# Antibody variants against a Halobacterial output domain-containing protein

Target, from Halobacteria: MTFNRETGTYWAEFDGCALQPAVAVVYAVAEASQTDPLSLPPLQSVLDAEALNALVETNKNSQSQTDITVSFEYADHHVVLKEHGRIVITPPSAENR

Starting antibody Fv, numbered sequentially along each chain: VH: EVQLAESGGGLVQPGGSLRLSCAASGFTLSSYNMHWVRQVTGNGLEWVSTISRYGNTYYSDSVKGRFTVSRENAKNALFLQINGLRAGDTAVYYCARIYEFLSFYIDLWGRGTLVTVSS VL: DIQMTQSPSSLSASLGDRVTITCRASQTVLLPVNWYQQKPGKAPKLLIYGNSKLEIGVPSRFSGSGSGTDFTLTISSLQPEDFATYYCQQSYFGLLLTFGQGTRLEIK

Folding the sequences together gives this model.
């Protein structure tokens, strides 16, 4: 996972075949937060994890479709899930410290 | 080169205690989630305890309140304090390292140390 | 708590046989399932990770498949060195581990 200092965002890429998108999201946010995944709220509290996984699998099997981007708030981070297994994470503002 | 080596097993009476040690070589132990896994002779593997790289500890229900996992970074070593031992705790105790990226599999096992609880 | 139930608990087979071992989770598992081989007196050895990927050095006769609640390990043509006990394993992000009970594979 890579931090982009210009945008203040974390970037991760996962292999959709080896790791389900919902799992990748929880793991990436835990890494950005420097904590264990068990310290985070359940992803199911903000979206249907199985539906997210199914959507990514459907999009991956399509040969020429519109790119689908999913964005949501999770554990005080803004999460954007892009095509090809890319995750962009915007951490909470430092102003609230 | 990259190795885990357990020690501290032995024969104890019910209600007794032991301190198991696991020495890591070839890598920094505190950079990984580290585990204790046990195996009763002729039976399957049972997860016992975890200490995460962030220092949080986790226990199976069968050992909560009796076992304590810890690490000493200066010694590059993992420990398991096992108290209130019962016959059901008789097992080979393995220390194990999780590969965290992608699949969360155990990529390194020690050879194990035997704990025998005799009645 | 997720339980992992392997079947069969033991299996006798002849050299060259196709062998299938199953592992069923008590609820849907979104995290990868891994498979280990253990020979008597030795620590377990990784065979399959991420449901279906072979570890380096594992012969291609081993394969893994499955998702959700049902996972399988297949040996396409049994060899003498394959007589061992096999375990499936899931985890919650490498923090909480659950193993199947194991399947002992013996020569018929």
């Amino acid at each position: 996972m890579t931090f982009n200092r210009e945008t203040g965002t974390y970037w991760a890429e996962f292999d959709g075949c080896a790791l389900q998108p919902a799992v990748a999201v929880v793991y990436a946010v835990a890494e950005a937060s420097q904590t264990d995944p068990l310290s985070l709220p359940p992803l199911q509290s903000v979206l249907d994890a199985e539906a997210l996984n199914a959507l990514v699998e459907t999009n991956k099997n399509s040969q020429s479709q519109t790119d689908i981007t999913v964005s949501f708030e999770y554990a005080d981070h803004h999460v954007v899930l892009k095509e090809h297994g890319r995750i962009v994470i915007t951490p909470p503002s430092a102003e609230n410290r | 080169e990259v190795q885990l080596a357990e020690s501290g097993g032995g024969l104890v009476q019910p209600g007794g205690s032991l301190r198991l040690s696991c020495a890591a070589s070839g890598f920094t132990l505190s950079s990984y989630n580290m585990h204790w896994v046990r195996q009763v002779t002729g039976n399957g593997l049972e997860w016992v305890s975890t200490i995460s790289r962030y220092g949080n500890t986790y226990y199976s229900d069968s050992v909560k309140g009796r076992f304590t996992v810890s690490r000493e970074n200066a010694k590059n070593a993992l420990f398991l304090q096992i108290n209130g031992l019962r016959a059901g705790d008789t097992a080979v105790y393995y220390c194990a390292r999780i590969y965290e990226f992608l699949s969360f599999y155990i990529d390194l096992w020690g050879r194990g140390t035997l704990v025998t609880v005799s009645s | 708590d997720i339980q992992m139930t392997q079947s069969p608990s033991s299996l006798s087979a002849s050299l060259g046989d196709r062998v299938t071992i199953t592992c069923r989770a008590s609820q849907t598992v979104l995290l990868p399932v891994n498979w280990y081989q253990q020979k008597p007196g030795k620590a377990p050895k990784l065979l399959i990770y991420g449901n279906s990927k072979l570890e380096i050095g594992v012969p291609s006769r081993f394969s893994g498949s499955g998702s959700g609640t049902d996972f399988t390990l297949t040996i396409s043509s049994l060899q003498p060195e394959d007589f061992a006990t096999y375990y499936c394993q899931q985890s919650y992000f490498g923090l909480l581990l659950t193993f199947g009970q194991g399947t002992r594979l013996e020569i018929k």

All structures and binding effects here are computed, with none measured experimentally.

## Variant 1

Problem: Heavy-chain Tyr54 rests against target Gln34, Thr35 and Asp36, and light-chain Leu95 against target Asp36 and Leu38. What follows from heavy-chain Tyr54→Lys / light-chain Leu95→Thr?

Solution: The pair is predicted to destabilize the complex severely, leaving no reliable pose. Both replacements plausibly remove packing surface around target Asp36. The starting design remains the current lead.

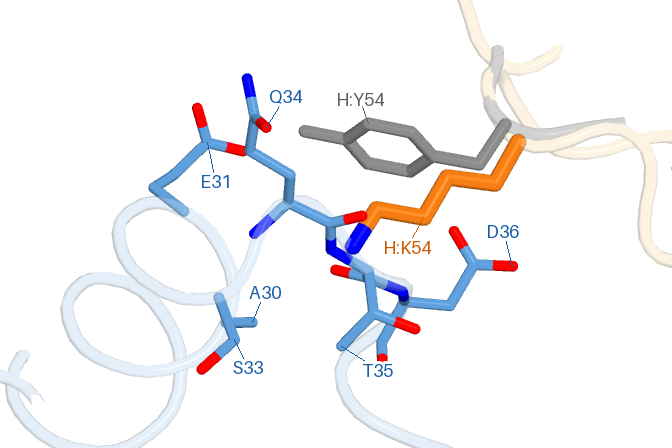
Heavy-chain Tyr54→Lys overlaid on the earlier pose near target Gln34–Asp36, with old side chains gray, new ones orange and target residues blue. Throughout, dashed lines are the polar contacts of just the one model drawn; the discussion ignores those that don't recur across predictions.

## Variant 2

Problem: Heavy-chain Arg53 forms a salt bridge with target Glu31, and heavy-chain Leu102 grazes target Ala18 and Leu19. Light-chain Phe93 contacts target Val23, Val26, Tyr27 and Pro37. How does heavy-chain Arg53→Lys / Leu102→Phe / light-chain Phe93→Trp compare?

Solution: It is expected to enhance affinity and becomes the current lead. Lysine preserves the bridge, phenylalanine meets target Phe14, Cys17, Leu19, Ala24 and Tyr27, and tryptophan adds target Leu38. Larger rings probably cover more hydrophobic surface, though no replacement is isolated.

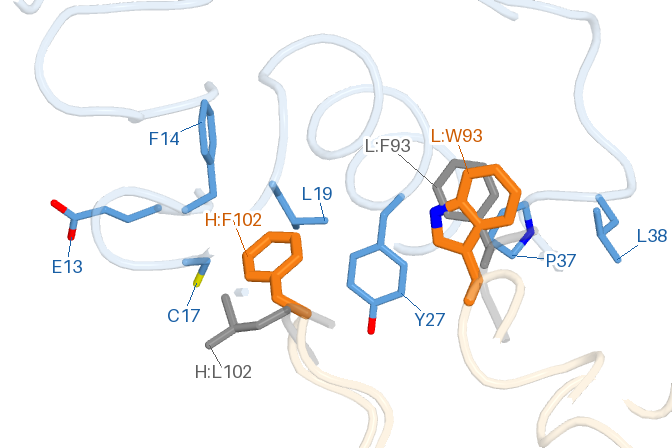
Light-chain Phe93→Trp / heavy-chain Leu102→Phe with target Phe14, Tyr27 and Leu38.

## Variant 3

Problem: Heavy-chain Phe101 brushes target Met1, Glu13 and Tyr27. Light-chain Leu30 contacts target Val23, and light-chain Lys53 hydrogen-bonds to the target's Gly16 backbone. What about heavy-chain Phe101→Ile / light-chain Leu30→Trp / Lys53→Ser?

Solution: Predicted affinity hardly moves, so the lead stays. Isoleucine and serine make no lasting contact, while tryptophan reaches target Gln20 and Glu50, perhaps compensating.

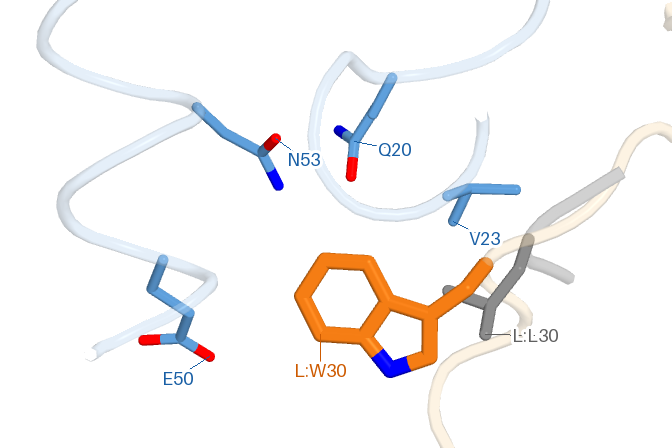
Light-chain Leu30→Trp near target Gln20, Val23 and Glu50.

## Variant 4

Problem: Heavy-chain Phe102 and light-chain Trp93 flank target Tyr27, while light-chain Leu95 contacts target Asp36 and Leu38. What does heavy-chain Phe102→Leu / light-chain Trp93→Tyr / Leu95→Phe do?

Solution: Predicted stability is similar, and the lead is unchanged. The pose shifts: leucine contacts only target Ala18, tyrosine loses target Tyr27 and Leu38, and phenylalanine adds target Pro37. Different hydrophobic arrangements apparently serve comparably.

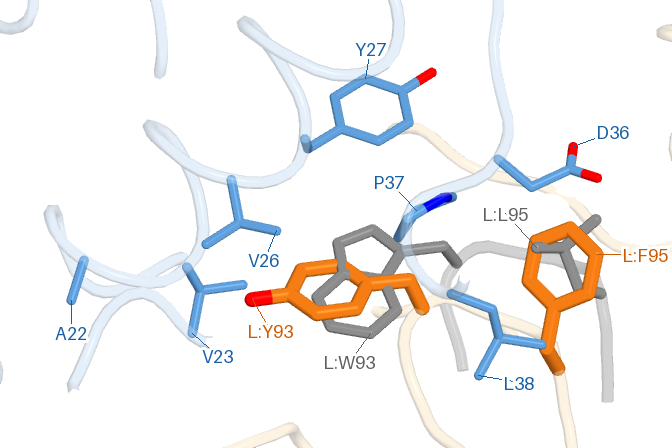
Light-chain Trp93→Tyr / Leu95→Phe around target Tyr27, Pro37 and Leu38.

## Variant 5

Problem: Light-chain Lys53 hydrogen-bonds to the target's Gly16 backbone. How does Lys53→Asn fare?

Solution: Affinity is expected to stay about level, and the lead holds. The shorter asparagine loses the bond, which seems dispensable in this setting.

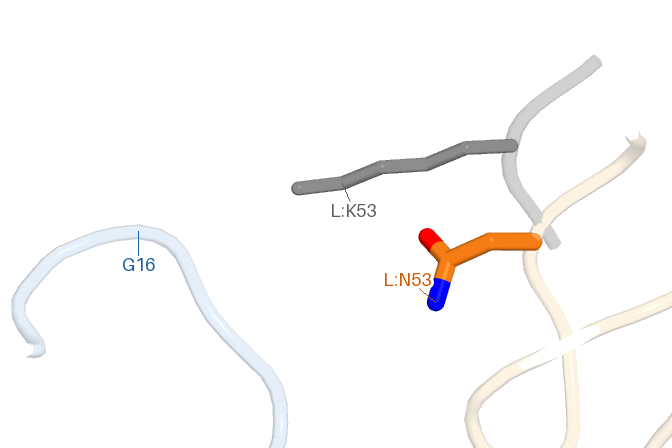
Light-chain Lys53→Asn beside target Gly16.

## Variant 6

Problem: Heavy-chain Tyr58 hydrogen-bonds to target Asp36 and contacts Leu38. Heavy-chain Phe102 covers the patch around target Leu19, and light-chain Leu31 touches target Leu19 and Val23. What results from heavy-chain Tyr58→Ser / Phe102→Tyr / light-chain Leu31→Ile?

Solution: A large reduction in affinity is expected, with no dependable pose, and the variant is dropped. Serine may be too short, or the new tyrosine's hydroxyl may suit a nonpolar patch poorly.

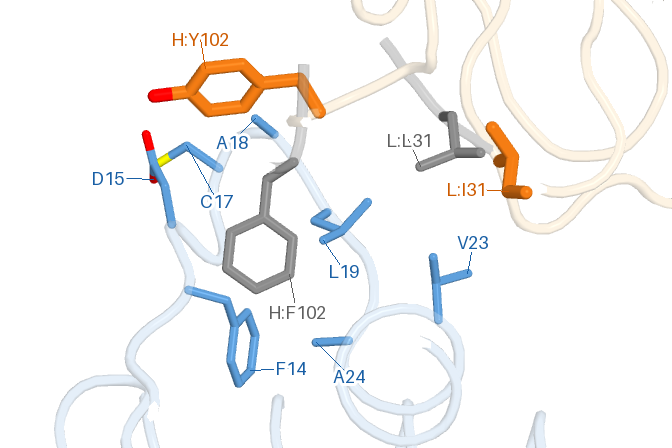
Heavy-chain Phe102→Tyr / light-chain Leu31→Ile near target Phe14, Leu19 and Val23.

## Variant 7

Problem: Light-chain Leu31 lies against target Leu19 and Val23. What is the effect of Leu31→Tyr?

Solution: This replacement is predicted to stabilize the complex, making it the current lead. Tyrosine retains only target Val23, but heavy-chain Phe101 and Phe102 now pack against target Ala12, with the latter also reaching Glu13. The benefit may therefore be indirect.

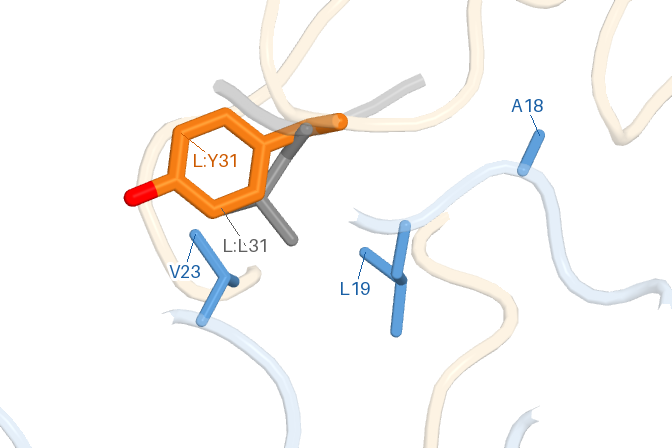
Light-chain Leu31→Tyr near target Leu19 and Val23.

## Variant 8

Problem: Heavy-chain Asn56 hydrogen-bonds to target Asp36, and light-chain Pro32 sits against target Ala18 and Leu19. How does heavy-chain Asn56→Lys / light-chain Pro32→Ala perform?

Solution: It is expected to reduce affinity sharply and is discarded. Lysine only skims target Asp36 and Ser39, and alanine loses contact. Opposite charge may not make up for a well-placed hydrogen bond, and losing proline may loosen its loop.

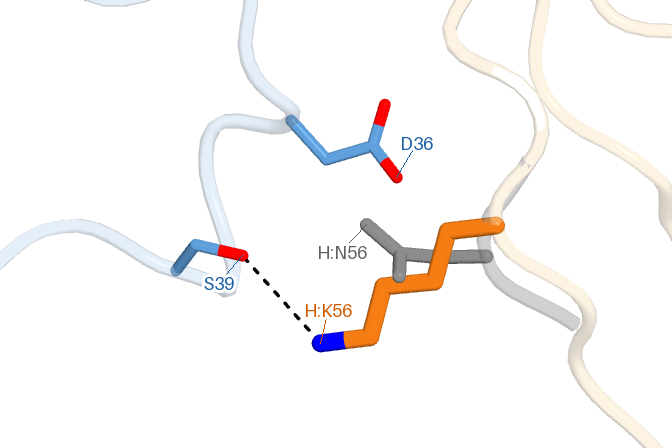
Heavy-chain Asn56→Lys beside target Asp36 and Ser39.

## Variant 9

Problem: With light-chain Tyr31 now present, light-chain Lys53 still bonds to the target's Gly16 backbone. What does Lys53→Asn do here?

Solution: The prediction is a strongly destabilized complex, so lysine stays. Asparagine merely grazes target Ala18, and heavy-chain Phe101 loses target Met1, Ala12 and Glu31. The contrast with variant 5 suggests that this replacement's effect depends on its surroundings.

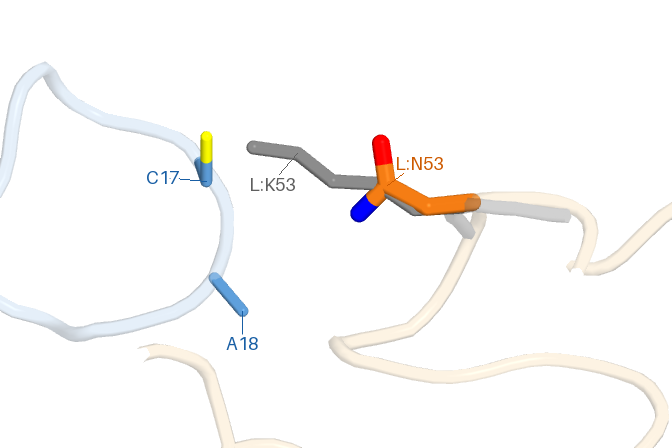
Light-chain Lys53→Asn near target Cys17 and Ala18, with the old binder overlaid on the new pose.

## Variant 10

Problem: Heavy-chain Phe101 contacts target Met1, Ala12, Tyr27 and Glu31, and heavy-chain Phe104 contacts target Leu19 and Tyr27. Light-chain Tyr92 has no steady partner. What about heavy-chain Phe101→Trp / Phe104→Leu / light-chain Tyr92→Asn?

Solution: Reduced affinity is expected, and the lead stands. Tryptophan trades target Glu31 for Ala28, leucine keeps both partners, and asparagine finds none. These modest changes do not clearly explain the decline.

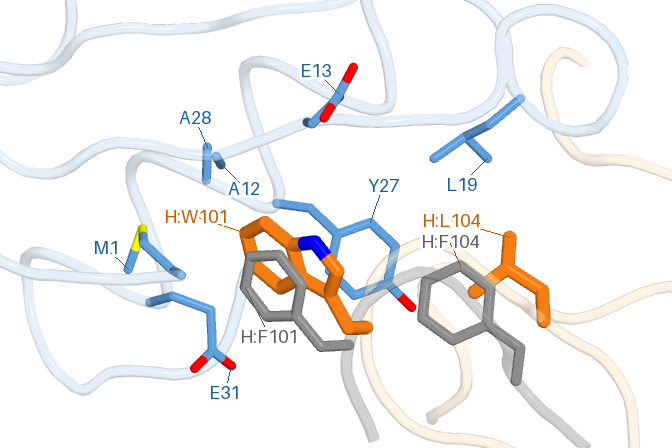
Heavy-chain Phe101→Trp / Phe104→Leu around target Leu19, Tyr27 and Ala28.

## Variant 11

Problem: Heavy-chain Tyr54 hydrogen-bonds to target Glu31 and covers Gln34–Asp36. Heavy-chain Glu100 lacks steady contacts, while heavy-chain Phe102 spans target residues including Phe14, Leu19 and Tyr27. What follows from heavy-chain Tyr54→Asp / Glu100→Asp / Phe102→Gln?

Solution: The variant is predicted to destabilize the complex greatly, yields no credible pose and is set aside. Aspartate at position 54 could repel the target's acids, while glutamine is probably a poor match for hydrophobic surface.

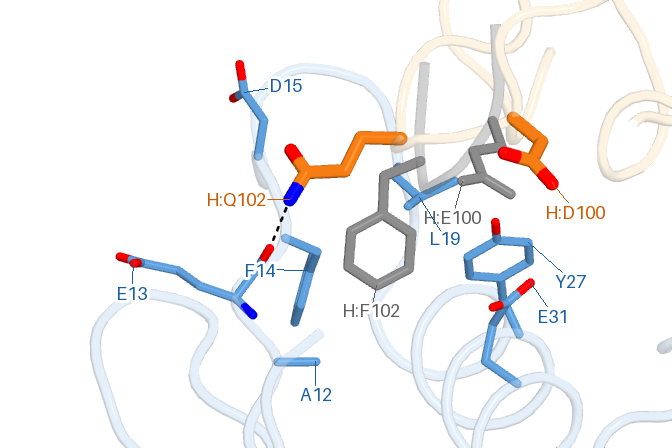
Heavy-chain Glu100→Asp / Phe102→Gln near target Phe14, Tyr27 and Glu31.

## Variant 12

Problem: Heavy-chain Phe104 contacts target Leu19 and Tyr27, light-chain Leu30 contacts target Gln20 and Val23, and light-chain Gly50 brushes target Ala18. How does heavy-chain Phe104→Ser / light-chain Leu30→Phe / Gly50→Arg compare?

Solution: It is expected to reduce affinity, leaving the lead in place. Arginine packs against target Ala18, but serine scarcely reaches target Tyr27 and phenylalanine loses target Val23. Lost nonpolar packing likely outweighs the gain.

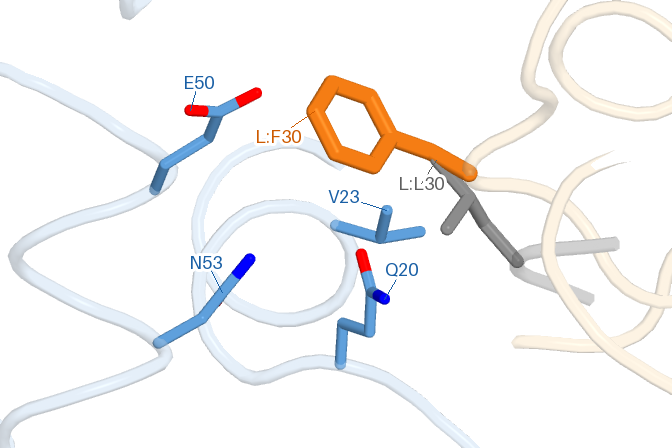
Light-chain Leu30→Phe beside target Gln20 and Val23.

## Variant 13

Problem: Heavy-chain Phe101 touches target Met1, Ala12, Tyr27 and Glu31, and light-chain Pro32 touches target Ala18 and Leu19. What does heavy-chain Phe101→Val / light-chain Pro32→Ala bring?

Solution: Marked destabilization is predicted, and neither replacement is kept. Valine just brushes target Cys17, alanine has no stable partner, and heavy-chain Phe102 loses target Ala12–Phe14. The smaller side chains may leave neighboring packing unsupported.

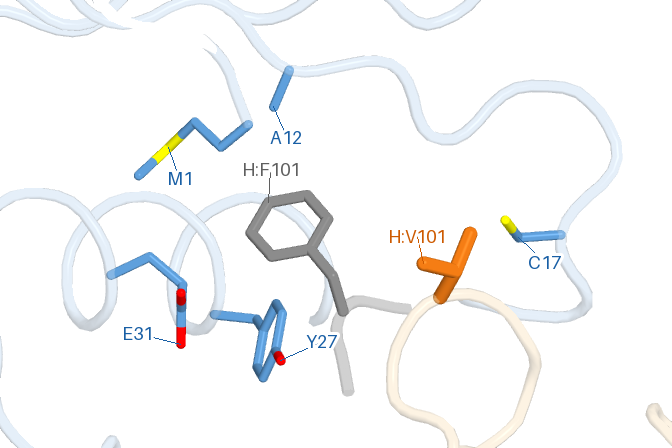
Heavy-chain Phe101→Val near target Ala12, Cys17 and Tyr27.

## Variant 14

Problem: Heavy-chain Phe104 lies against target Leu19 and Tyr27, and light-chain Asn51 against target Ala18. What happens with heavy-chain Phe104→Glu / light-chain Asn51→Leu?

Solution: The pair is predicted to destabilize the complex and is not retained. Glutamate hydrogen-bonds to target Tyr27 but gives up Leu19, and the new leucine loses contact. One polar bond may not repay the missing packing.

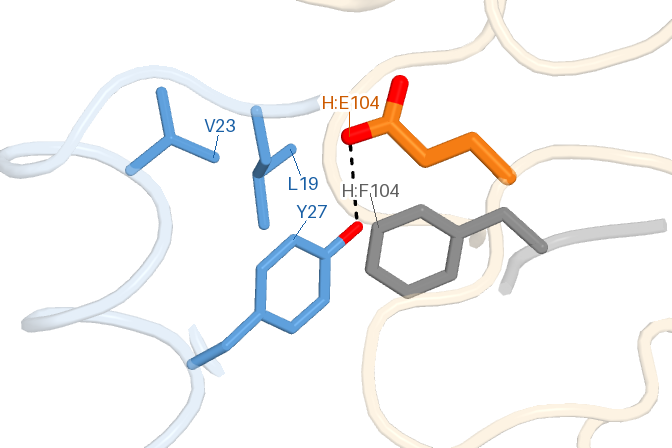
Heavy-chain Phe104→Glu near target Leu19 and Tyr27.

## Variant 15

Problem: Heavy-chain Phe104 and light-chain Pro32 both contact target Leu19. How does heavy-chain Phe104→Gly / light-chain Pro32→Arg fare?

Solution: Expected affinity falls steeply, so the lead continues. Glycine makes no steady contact, arginine only skims target Cys17–Leu19, and heavy-chain Lys53 and Tyr54 lose their bonds to target Glu31. Uncovering target Leu19 may unsettle the wider interface.

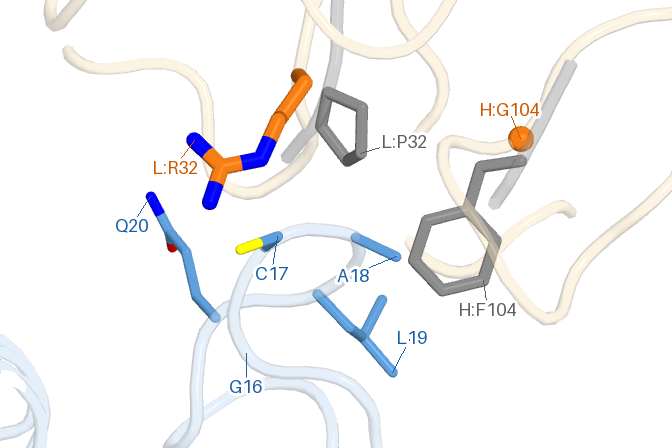
Light-chain Pro32→Arg / heavy-chain Phe104→Gly near target Cys17–Leu19, with the old binder overlaid on the new pose.

## Variant 16

Problem: Heavy-chain Tyr54 bonds to target Glu31 and covers Gln34–Asp36. What does Tyr54→Ser do alone?

Solution: It is expected to reduce affinity greatly, so tyrosine stays. Serine hydrogen-bonds to target Asp36 and the Gln34 backbone, but loses the packing and the Glu31 bond. The ring's breadth and reach appear to matter more than added hydrogen bonds.

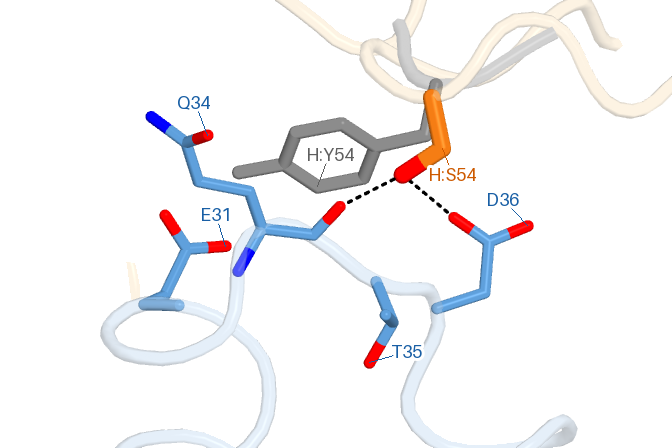
Heavy-chain Tyr54→Ser with target Glu31 and Gln34–Asp36.

## Variant 17

Problem: Heavy-chain Tyr58 bonds to target Asp36 and contacts Leu38, while light-chain Leu30 contacts target Gln20 and Val23. What about heavy-chain Tyr58→Arg / light-chain Leu30→Phe?

Solution: The complex is predicted to be far less stable, and the lead is retained. Arginine keeps target Leu38 but forms no bond with Asp36, and phenylalanine again loses target Val23. Either loss could contribute.

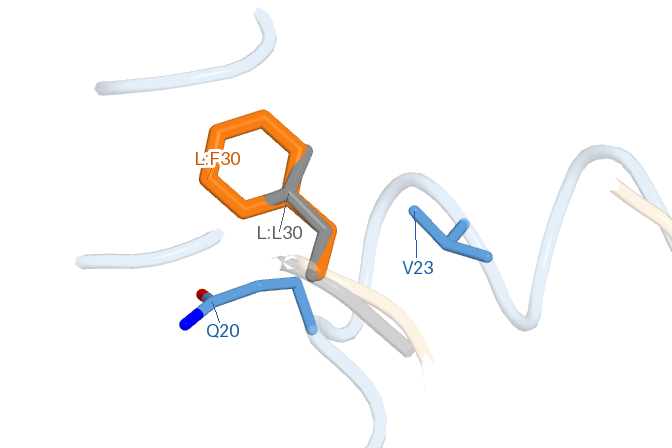
Light-chain Leu30→Phe near target Gln20 and Val23.

## Variant 18

Problem: Neither heavy-chain Ser103 nor light-chain Val29 steadily touches the target. What comes of heavy-chain Ser103→Lys / light-chain Val29→Thr?

Solution: The pair is expected to enhance affinity and becomes the current lead, although neither new residue makes steady contact. Heavy-chain Glu100 gains a hydrogen bond to target Tyr27 and heavy-chain Phe102 reaches target Ala28, while heavy-chain Phe101 loses packing. Loop rearrangement is plausible, but that Tyr27 bond also appears in unimproved variants, so the cause is uncertain.

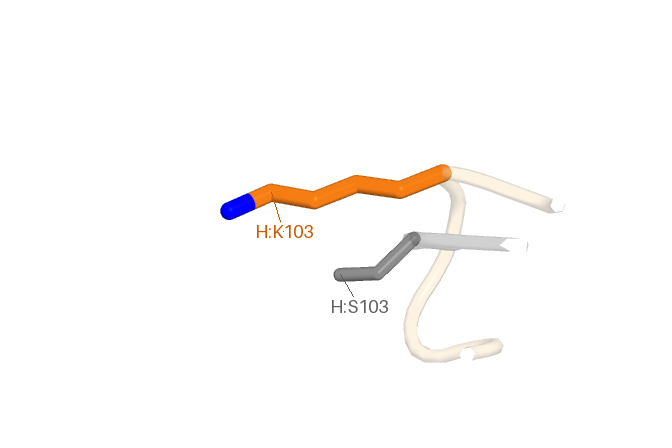
Heavy-chain Ser103→Lys, with no target residue close enough to draw.

## What this target wants

Variant 18 is the best overall, with a confidently modelled interface and much higher predicted affinity than the start. It carries heavy-chain Arg53→Lys / Leu102→Phe / Ser103→Lys and light-chain Val29→Thr / Leu31→Tyr / Phe93→Trp.

Final sequence: VH: EVQLAESGGGLVQPGGSLRLSCAASGFTLSSYNMHWVRQVTGNGLEWVSTISKYGNTYYSDSVKGRFTVSRENAKNALFLQINGLRAGDTAVYYCARIYEFFKFYIDLWGRGTLVTVSS VL: DIQMTQSPSSLSASLGDRVTITCRASQTTLYPVNWYQQKPGKAPKLLIYGNSKLEIGVPSRFSGSGSGTDFTLTISSLQPEDFATYYCQQSYWGLLLTFGQGTRLEIK

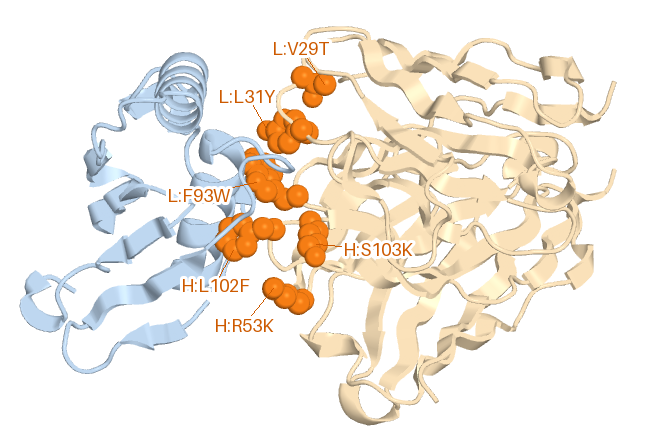
The final complex, with the target pale blue, the binder pale orange and side chains that differ from the start as orange spheres.

The predictions favor hydrophobic coverage of target Leu19, Val23, Tyr27, Pro37 and Leu38. Aromatics at heavy-chain 102 and 104 and light-chain 31 and 93 supply it, supported by light-chain Pro32, Leu95 and Leu96.

They also favor neutral hydrogen-bond donors around target Asp36, namely heavy-chain Ser52, Asn56 and Tyr58, with the ring of heavy-chain Tyr54 across the adjoining loop. Lysines at heavy-chain 53 and light-chain 53 pair with target Glu31 and Asp15, respectively.

The predictions argue against shrinking heavy-chain Tyr54 or placing positive charges at heavy-chain 54, 56 or 58 merely because the target is acidic there. Every variant replacing heavy-chain Tyr58 or Phe104, or light-chain Pro32, also has lower predicted affinity, though always alongside other replacements.